# Reshaping a helical minibinder against a Eubacteriales phage protein

The target was a phage protein from Eubacteriales, possibly a single domain of it, and the binder was a 65-residue, three-helix miniprotein. All structures and binding effects here are model predictions, and experiments might show otherwise.

Target sequence: MGNKVTLIYENGEYSVSINDKLISVNKHMENAIERFTQVISDNEIIQGTSWETMMKELEDVKDSRLVIDSEYKTLTFENLKYFYSTGKVFNMESGKMQALIGGYHLFSFIVKMVEGGYITNYLDVLDFCKEILEEKVPYRTSETSLIVSDPGFNYGSAEYNFVSGKINKGATIEKASFDTFKEYVLNSIR

Starting binder: MSEEEIQEMIDNLEDLVKYRAAPEDIRMIVRHYLKQLSPDERKELLRRLREILRKYGVNIELNFQ

In silico complex, binder last:
Amino acid sequence: MGNKVTLIYENGEYSVSINDKLISVNKHMENAIERFTQVISDNEIIQGTSWETMMKELEDVKDSRLVIDSEYKTLTFENLKYFYSTGKVFNMESGKMQALIGGYHLFSFIVKMVEGGYITNYLDVLDFCKEILEEKVPYRTSETSLIVSDPGFNYGSAEYNFVSGKINKGATIEKASFDTFKEYVLNSIR
Amino acid sequence: MSEEEIQEMIDNLEDLVKYRAAPEDIRMIVRHYLKQLSPDERKELLRRLREILRKYGVNIELNFQ
């Protein structure tokens, strides 16, 4: 269950509402869509993968630290907990919310990379993802990599491959630490 | 603790209550937040949490002493 977010065009104006409470009115479609998207991102659960699909994708994980709760639809790995109902990942030791958008994909990425021995300090990775999301910079994960998209990068994105230990800057690929990747991203988007 | 950090704690708790997270998970998160707060901040957090619980009709035992 989530909030009702509505975008209505009427008499030359776009209105955005949450649970029938008016939030903004805008004459420009592009601005109205941006506001609508921001409101969804800030106030709604964004869920691209069903619980059933998650169970199938995780069935081959053998690490006993992964605990599945089908009643509340939560996934736990050590102190990390993914809540299907909110789409968020929390550190249950501190109460810190670690991922808001794409939480399942980030959670499953962390589980698999830690199981494989390619990530040790996974809270550092999660903190970085939260930091770039606060700067409104989108990221995604692949099987081995964290990929950050921004017009400030050569070719529009930068990638850190945790398996190879390499930064892909588009024009160049170089061996570097994750710390070096973080500095590169933060310097490029600011 | 900054006002922004405390507001983030409140927002996280409201989401968990609103979407009916397990009471034990909510209590665990609250317990860790309280450990990070001054006595005055704890009183305010618990006051706002009680308001959130009332708002969403959720009964959770708040025994953190």
């Amino acid at each position: 269950m989530g909030n009702k977010v509505t975008l209505i065009y009427e008499n030359g104006e776009y209105s955005v509402s949450i649970n029938d409470k008016l939030i903004s009115v805008n004459k420009h479609m592009e601005n109205a869509i941006e506001r609508f998207t921001q409101v969804i991102s800030d106030n709604e659960i964004i869920q691209g993968t069903s619980w059933e699909t998650m169970m199938k994708e995780l069935e081959d994980v053998k690490d006993s630290r992964l605990v599945i709760d089908s009643e509340y639809k939560t996934l736990t790995f050590e102190n990390l907990k993914y809540f299907y109902s909110t789409g968020k990942v929390f550190n249950m030791e501190s109460g810190k919310m670690q991922a808001l958008i794409g939480g399942y994909h980030l959670f499953s990425f962390i589980v698999k990379m830690v199981e494989g021995g390619y990530i040790t300090n996974y809270l550092d990775v999660l903190d970085f993802c939260k930091e770039i999301l606060e700067e409104k910079v989108p990221y995604r994960t692949s099987e081995t990599s964290l990929i950050v998209s921004d017009p400030g990068f050569n070719y529009g994105s930068a990638e850190y491959n945790f398996v190879s230990g390499k930064i892909n800057k588009g024009a160049t690929i170089e061996k570097a630490s994750f710390d070096t990747f973080k500095e590169y991203v933060l310097n490029s988007i600011r | 603790m900054s006002e922004e950090e405390i507001q983030e704690m409140i927002d996280n708790l409201e989401d968990l209550v609103k979407y009916r997270a397990a009471p034990e998970d909510i209590r665990m998160i609250v317990r860790h937040y309280l450990k990070q707060l001054s006595p005055d901040e704890r009183k305010e957090l618990l006051r706002r949490l009680r308001e959130i619980l009332r708002k969403y009709g959720v009964n959770i035992e708040l025994n953190f002493q």

The starting design lay with its first two helices across the target's strands. Binder Leu16 and Ile29 rested on an aromatic patch formed by target Phe83 and Phe90, while binder Asp15 and Asp25 made salt bridges to target Lys88 and Lys81, respectively. Further along the second helix, binder His32, Tyr33 and Gln36 hydrogen-bonded to the target backbone from Met92 to Gly95.

Each variant was made from the best design so far, called the reference. All mutations were in the binder.

## 1. Arg20 and Leu46

The first variant changed arginine 20 to asparagine and leucine 46 to isoleucine, and it was predicted to bind more strongly than the starting design. In the loop after the first helix, Arg20 had only grazed target Tyr72. Asn20 lay against target Ile23 and hydrogen-bonded to target Arg35, which also engaged the backbone of binder Val17 and Lys18. Binder Asn12 gained a hydrogen bond to target Lys88.

A neutral amide plausibly suited target Arg35 better than another positive charge. Position 46, in the third helix, made no lasting contact, though its contribution was not tested separately. This variant became the reference.

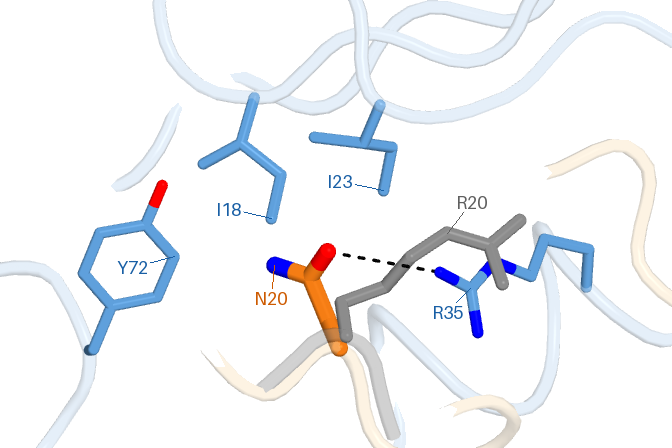
Arginine 20 to asparagine near target Ile23, Arg35 and Tyr72, with the old binder laid onto the new pose, the old side chain gray, the new one orange and target residues blue. Throughout, dashed lines are the polar contacts of just the one model drawn; the text goes by what most predictions agree on, which may be fewer bonds.

## 2. Asn20, Ala22 and His32

Taking on asparagine 20 to leucine, alanine 22 to leucine and histidine 32 to arginine brought a large predicted loss of binding. No reliable pose emerged. Leucine could not repeat Asn20's hydrogen bond to target Arg35, and it added bulk where loop residue Ala22 had met target Tyr72. Arginine may also have been too long to replace His32 against the backbone of target Met92 and Glu93.

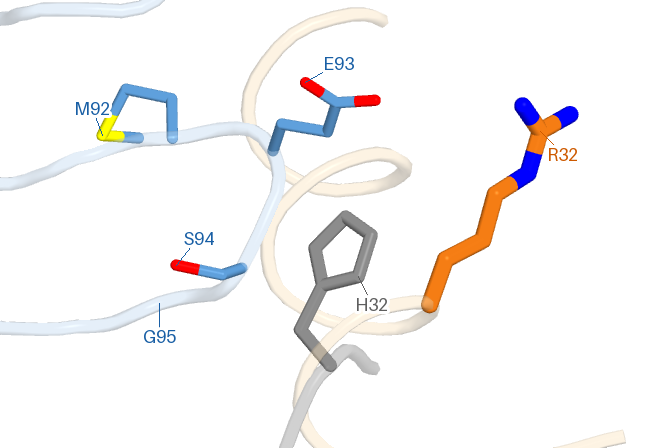
Histidine 32 to arginine, laid onto the earlier pose beside target Met92, Glu93, Ser94 and Gly95.

## 3. Asn12 and Ala22

The next variant carried asparagine 12 to glutamate and alanine 22 to tryptophan. It was predicted to be much the weaker binder and could not be placed with confidence. In the first helix, Asn12 had touched target Lys88 and Phe90. Glutamate's charge should complement a lysine, so its extra length, or tryptophan crowding target Tyr72, seemed the likelier problem.

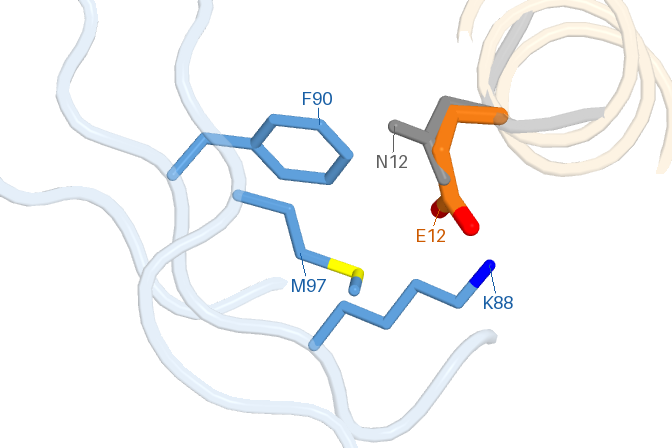
Asparagine 12 to glutamate, laid onto the earlier pose near target Lys88, Phe90 and Met97.

## 4. Ala22 and Gly57

Once alanine 22 to aspartate and glycine 57 to lysine were made, the predicted interaction weakened. Asp22 still touched target Tyr72 but came close to target Asp69, where like charges would repel. In the loop after the third helix, Gly57 had made a backbone hydrogen bond with target Val25, and lysine lost it. Binder Val17 and Asn20 also let go of target Arg35.

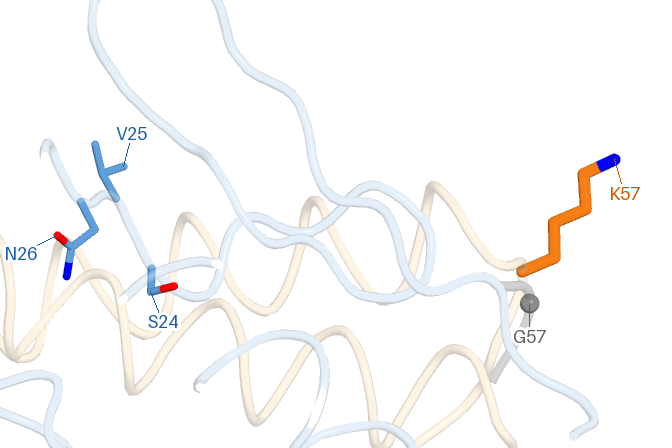
Glycine 57 to lysine beside target Ser24, Val25 and Asn26.

## 5. Leu16, Tyr19 and Ala22

With leucine 16 to isoleucine, tyrosine 19 to tryptophan and alanine 22 to leucine, the variant was predicted to bind far less strongly than the reference. Its placement was uncertain. Leu16 had covered target Phe83 and Phe90, and Tyr19, ending the first helix, had fitted against target Gln38, Ser85 and Thr86. Different branching, a larger ring or added bulk beside target Tyr72 could each have spoiled the fit.

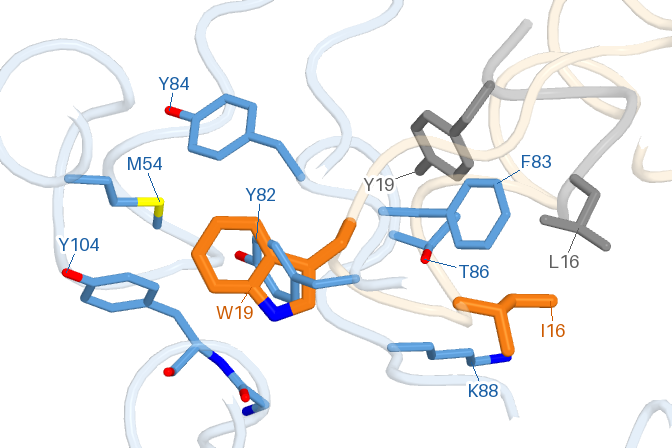
Tyrosine 19 to tryptophan and leucine 16 to isoleucine, laid onto the earlier pose near target Phe83, Thr86 and Lys88.

## 6. Asn12, Lys18 and Pro39

Taking on asparagine 12 to aspartate, lysine 18 to arginine and proline 39 to glutamate improved predicted binding. Asp12 turned the hydrogen bond with target Lys88 into a salt bridge and lay against target Met97. Arg18, in the first helix, kept the backbone bond to target Arg35 and formed a salt bridge with target Asp42, which lysine had not done. Glu39, in the third helix, stayed clear of the target.

The hydrophobic contacts rearranged too: binder Met28 gained target Phe90 as binder Leu16 left it, and binder Ile29 traded target Met92 for Phe83. The charge pairs offered the simplest explanation, although neither was isolated. All three mutations were carried forward.

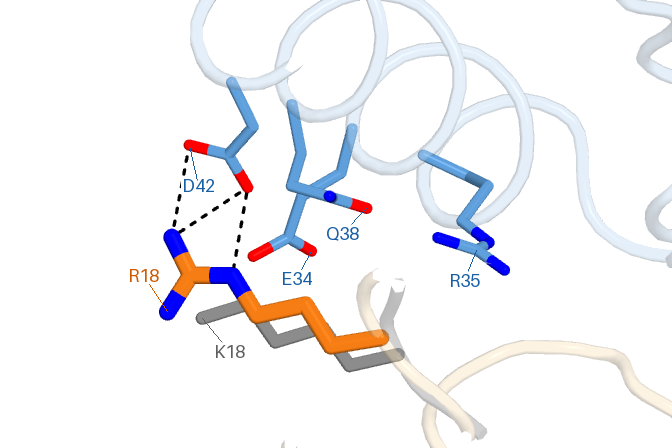
Lysine 18 to arginine with target Glu34, Arg35, Gln38 and Asp42.

## 7. Asp25 and Ile29

A variant built with aspartate 25 to asparagine and isoleucine 29 to leucine was predicted to be by far the weaker binder. It had no dependable pose. Both mutations, in the second helix, looked conservative. Yet the amide removed the charge that had paired with target Lys81, and leucine changed the shape presented to target Phe83 and Phe90.

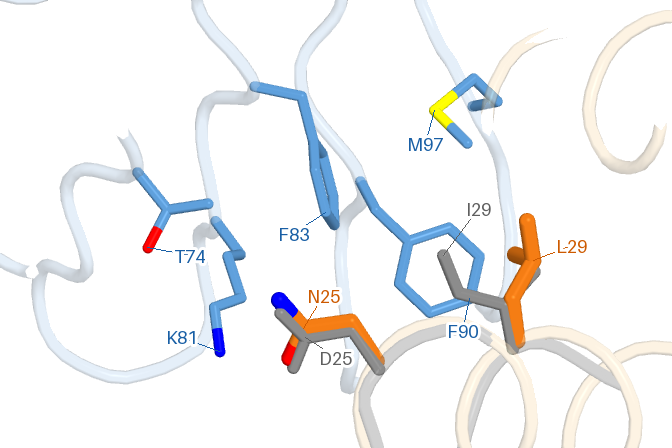
Aspartate 25 to asparagine and isoleucine 29 to leucine, laid onto the earlier pose by target Lys81, Phe83 and Phe90.

## 8. Met1, Val17 and Arg50

Once methionine 1 to serine, valine 17 to isoleucine and arginine 50 to lysine were made, the predicted interaction strengthened. Neither the N-terminal residue nor position 50, in the third helix, held a contact before or after. Ile17, in the first helix, only brushed target Arg35, as valine had. Binder Tyr19 newly reached target Ile45, but the contacts did little to explain the gain. This variant became the reference.

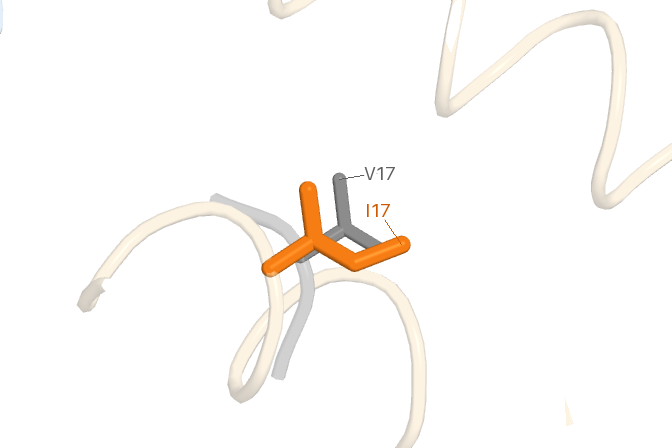
Valine 17 to isoleucine, with no target residue near enough to draw.

## 9. Leu16, Asn20 and Tyr56

The variant with leucine 16 to phenylalanine, asparagine 20 to phenylalanine and tyrosine 56 to serine was predicted to bind less strongly than the reference. Phe16 extended beyond target Phe83 to Thr86, Lys88 and Met97, while Phe20 lay on target Ile18 and Ile23.

Target Arg35, however, lost its hydrogen bonds to binder positions 18, 20 and 56, along with the Tyr56 ring that had rested against it from the third helix. The added hydrophobic contact apparently did not compensate.

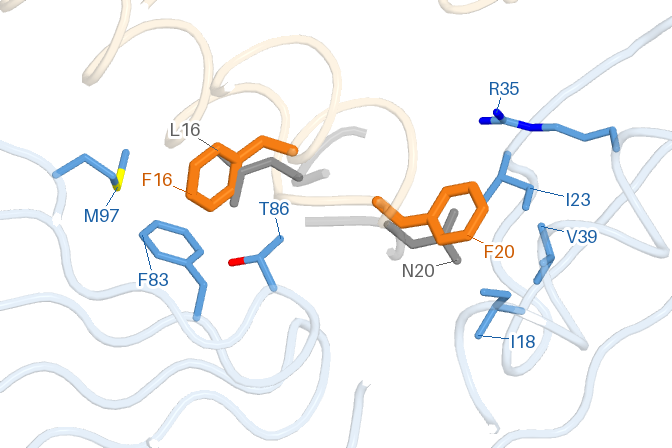
Asparagine 20 and leucine 16, each changed to phenylalanine, near target Ile18, Ile23, Arg35 and Phe83.

## 10. Leu16, Asn20 and Ile29

Taking on leucine 16 to glutamate, asparagine 20 to serine and isoleucine 29 to tyrosine caused a steep loss of predicted binding. No convincing arrangement was found. Serine may have been too short to reach target Arg35, and tyrosine too large for Ile29's place on target Phe83 and Phe90. Glutamate's effect beside target Phe83 could not be separated from these.

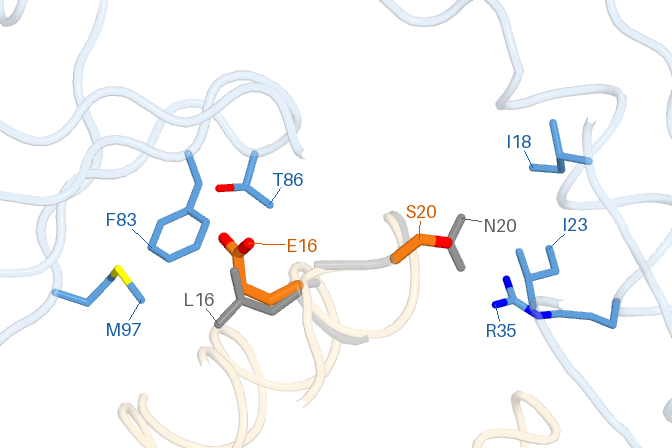
Leucine 16 to glutamate and asparagine 20 to serine, laid onto the earlier pose near target Ile23, Arg35 and Phe83.

## 11. Asp12, Arg18 and Leu53

The next variant combined aspartate 12 to leucine, arginine 18 to lysine and leucine 53 to valine, and it was predicted to be much the weaker binder. Leu12 still touched target Lys88 and Met97 but could form no salt bridge. Lys18 kept hold of neither target Arg35 nor Asp42, and binder Asn20 lost its bond to target Arg35. Position 53, in the third helix, remained outside the interface, so the lost polar contacts were the likelier cause.

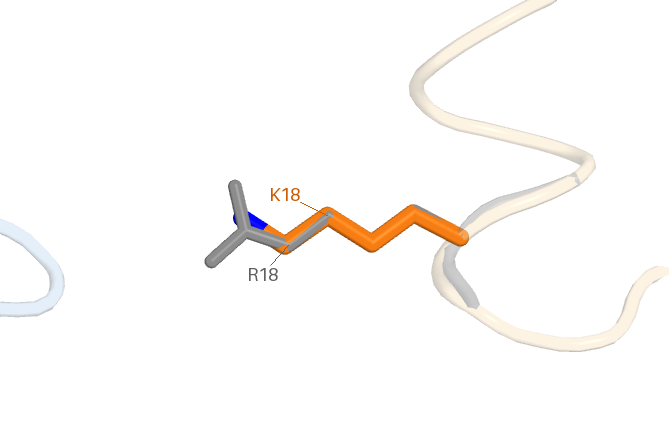
Arginine 18 to lysine, with the old binder laid onto the new pose and no target residue near enough to draw.

## 12. Asp12, Arg18 and His32

Once aspartate 12 to asparagine, arginine 18 to lysine and histidine 32 to asparagine were made, the predicted interaction was severely undermined. The first two mutations restored starting residues and gave up the salt bridges to target Lys88 and Asp42.

Asn32 still hydrogen-bonded to the backbone of target Met92 but lacked histidine's packing against target Phe90, Met92 and Gly95. A salt bridge regained between binder Glu8 and target Lys130 was evidently not enough to offset the losses.

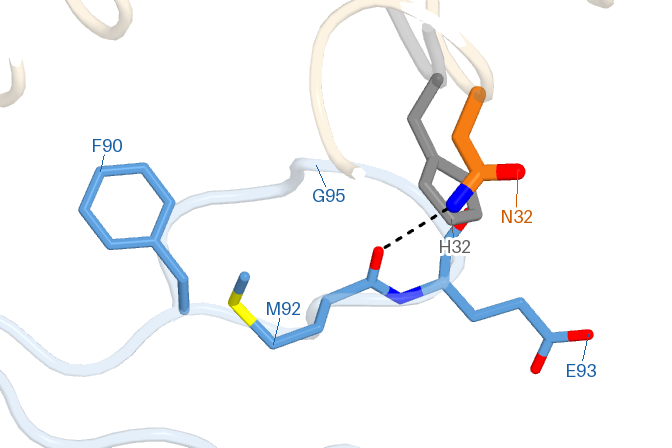
Histidine 32 to asparagine beside target Phe90, Met92, Glu93 and Gly95.

## 13. Leu16, Arg18 and Arg54

With leucine 16 to glutamate, arginine 18 to leucine and arginine 54 to alanine, the variant was predicted to bind about as strongly as the reference. The binder shifted on the target. Glu16 stayed on target Phe83 and hydrogen-bonded to target Thr86. Leu18 gave up target Arg35 and Asp42 to settle against target Ile18, Lys21 and Ile23, while Ala54, in the third helix, lost a glancing contact with target Asn26.

The new contacts seemed to balance the old, suggesting that neither Leu16 nor Arg18 was indispensable if the pose could move. The reference was kept.

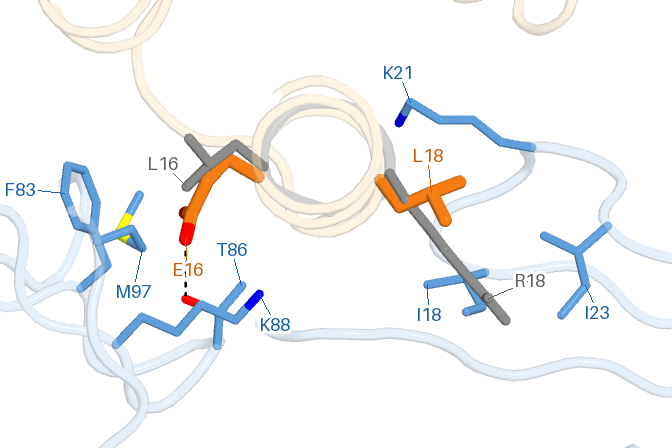
Arginine 18 to leucine and leucine 16 to glutamate near target Ile18, Ile23, Phe83 and Thr86, with the old binder laid onto the new pose.

## 14. Asp12, Tyr19 and Ala22

Taking on aspartate 12 to threonine, tyrosine 19 to tryptophan and alanine 22 to tyrosine sharply reduced predicted binding. The binder could not be positioned reliably. Threonine removed the charge facing target Lys88, and tryptophan may have overfilled Tyr19's site among target Asp42, Ile45 and Ser85. Once again, a larger residue replaced the alanine beside target Tyr72.

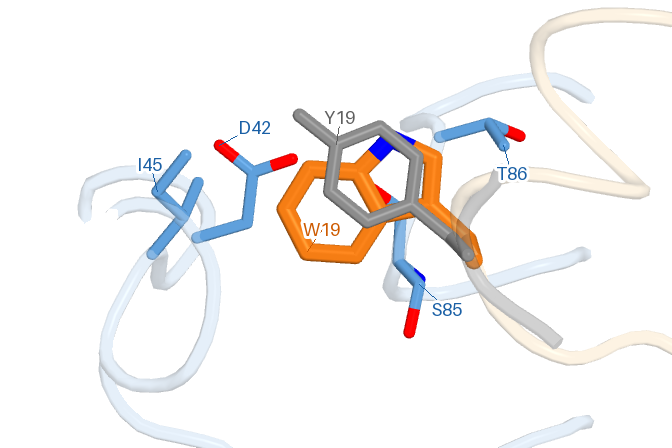
Tyrosine 19 to tryptophan, laid onto the earlier pose among target Asp42, Ile45, Ser85 and Thr86.

## 15. Ile29 and Tyr56

A variant built with isoleucine 29 to arginine and tyrosine 56 to histidine was predicted to be a far weaker binder. Its pose was unresolved. Burying a long, charged side chain on target Phe83 and Phe90 was probably costly, and histidine offered a smaller ring than the tyrosine that had lain against target Arg35.

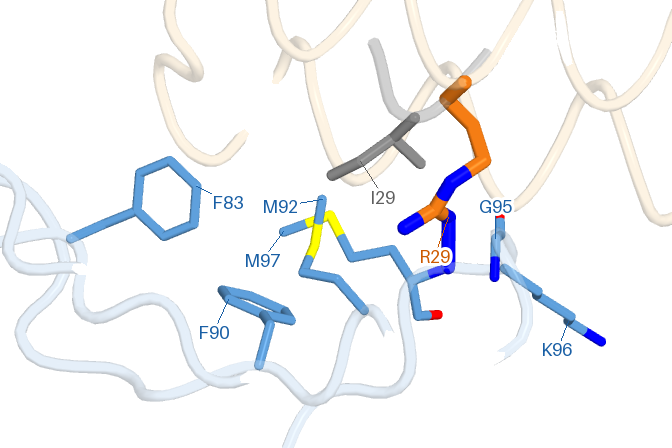
Isoleucine 29 to arginine near target Phe83, Phe90, Met92 and Met97.

## 16. Leu16, Asp25 and Arg54

Once leucine 16 to valine, aspartate 25 to glycine and arginine 54 to leucine were made, the predicted interaction deteriorated greatly. No trustworthy pose remained. Glycine removed both the salt bridge to target Lys81 and the packing on target Phe83, and it may have loosened the second helix. Valine had less reach toward the same phenylalanine, whereas Arg54 had made little contact to lose.

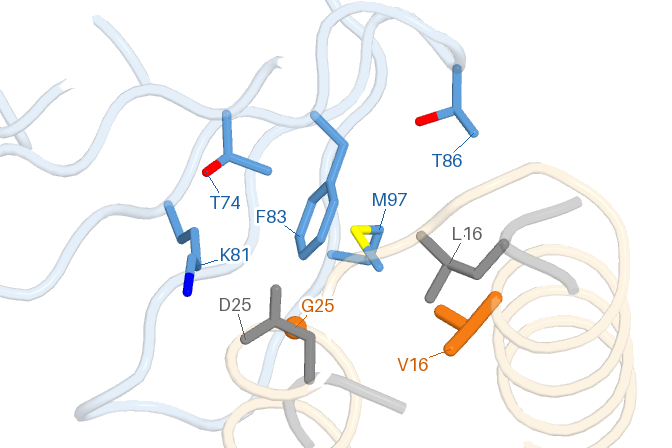
Aspartate 25 to glycine and leucine 16 to valine, laid onto the earlier pose by target Lys81, Phe83 and Thr86.

## 17. Arg18, Ala21 and Gly57

The variant with arginine 18 to histidine, alanine 21 to methionine and glycine 57 to phenylalanine was predicted to bind less strongly than the reference. In the loop after the first helix, Met21 pressed on target Phe83, which alanine had only skimmed. However, His18 held neither target Arg35 nor Asp42, Phe57 lost the backbone bond to target Val25, and binder Asn20 left target Ile23 and Arg35. These losses presumably outweighed the extra packing.

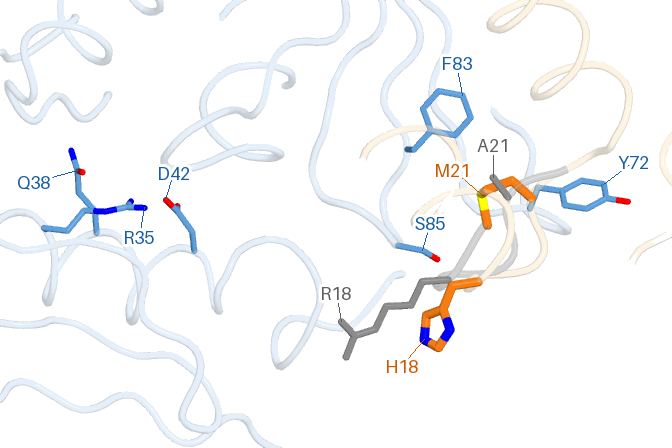
Arginine 18 to histidine and alanine 21 to methionine near target Arg35, Asp42, Tyr72 and Phe83.

## The resulting design

The best design was variant 8, which also carried the mutations of variants 1 and 6. It was predicted to bind far more strongly than the starting design, with a confidently modelled interface.

Final binder: SSEEEIQEMIDDLEDLIRYNAAPEDIRMIVRHYLKQLSEDERKELIRRLKEILRKYGVNIELNFQ

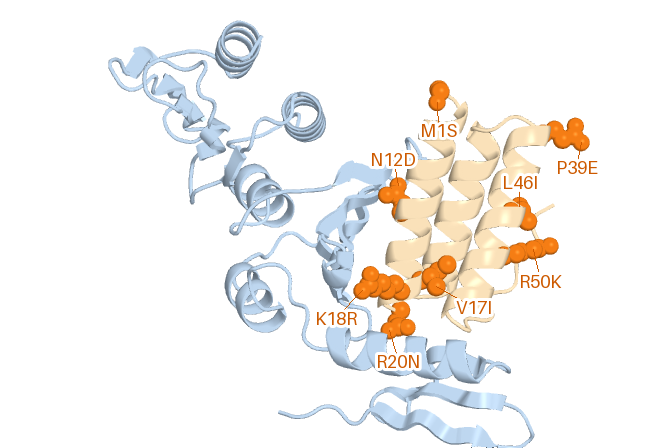
The final complex, with the target pale blue, the binder pale orange and side chains that differ from the start as orange spheres.

## What this target wants

The predictions favored a close-fitting hydrophobic center, with binder Leu16, Met28, Ile29, His32 and Tyr33 covering target Phe83, Phe90 and Met92. Every variant that replaced Ile29 fared much worse, whereas position 16 accommodated glutamate in a shifted pose. Around that center they favored complementary charges: binder Asp12 and Asp15 for target Lys88, binder Asp25 for target Lys81 and, in the retained pose, binder Arg18 for target Asp42.

Target Arg35 was best served by the small amide of binder Asn20, the backbone of binder Arg18, and the backbone and ring of binder Tyr56. Binder Gly57 bonded to the backbone of target Val25, a contact lost with both replacements tried.

The predictions argued against anything larger than alanine at binder position 22, tryptophan at 19, and removing the charge at 12 or 25. Because mutations always came in groups, these preferences remain inferences, but extra hydrophobic contact at the expense of the polar contacts never improved predicted binding.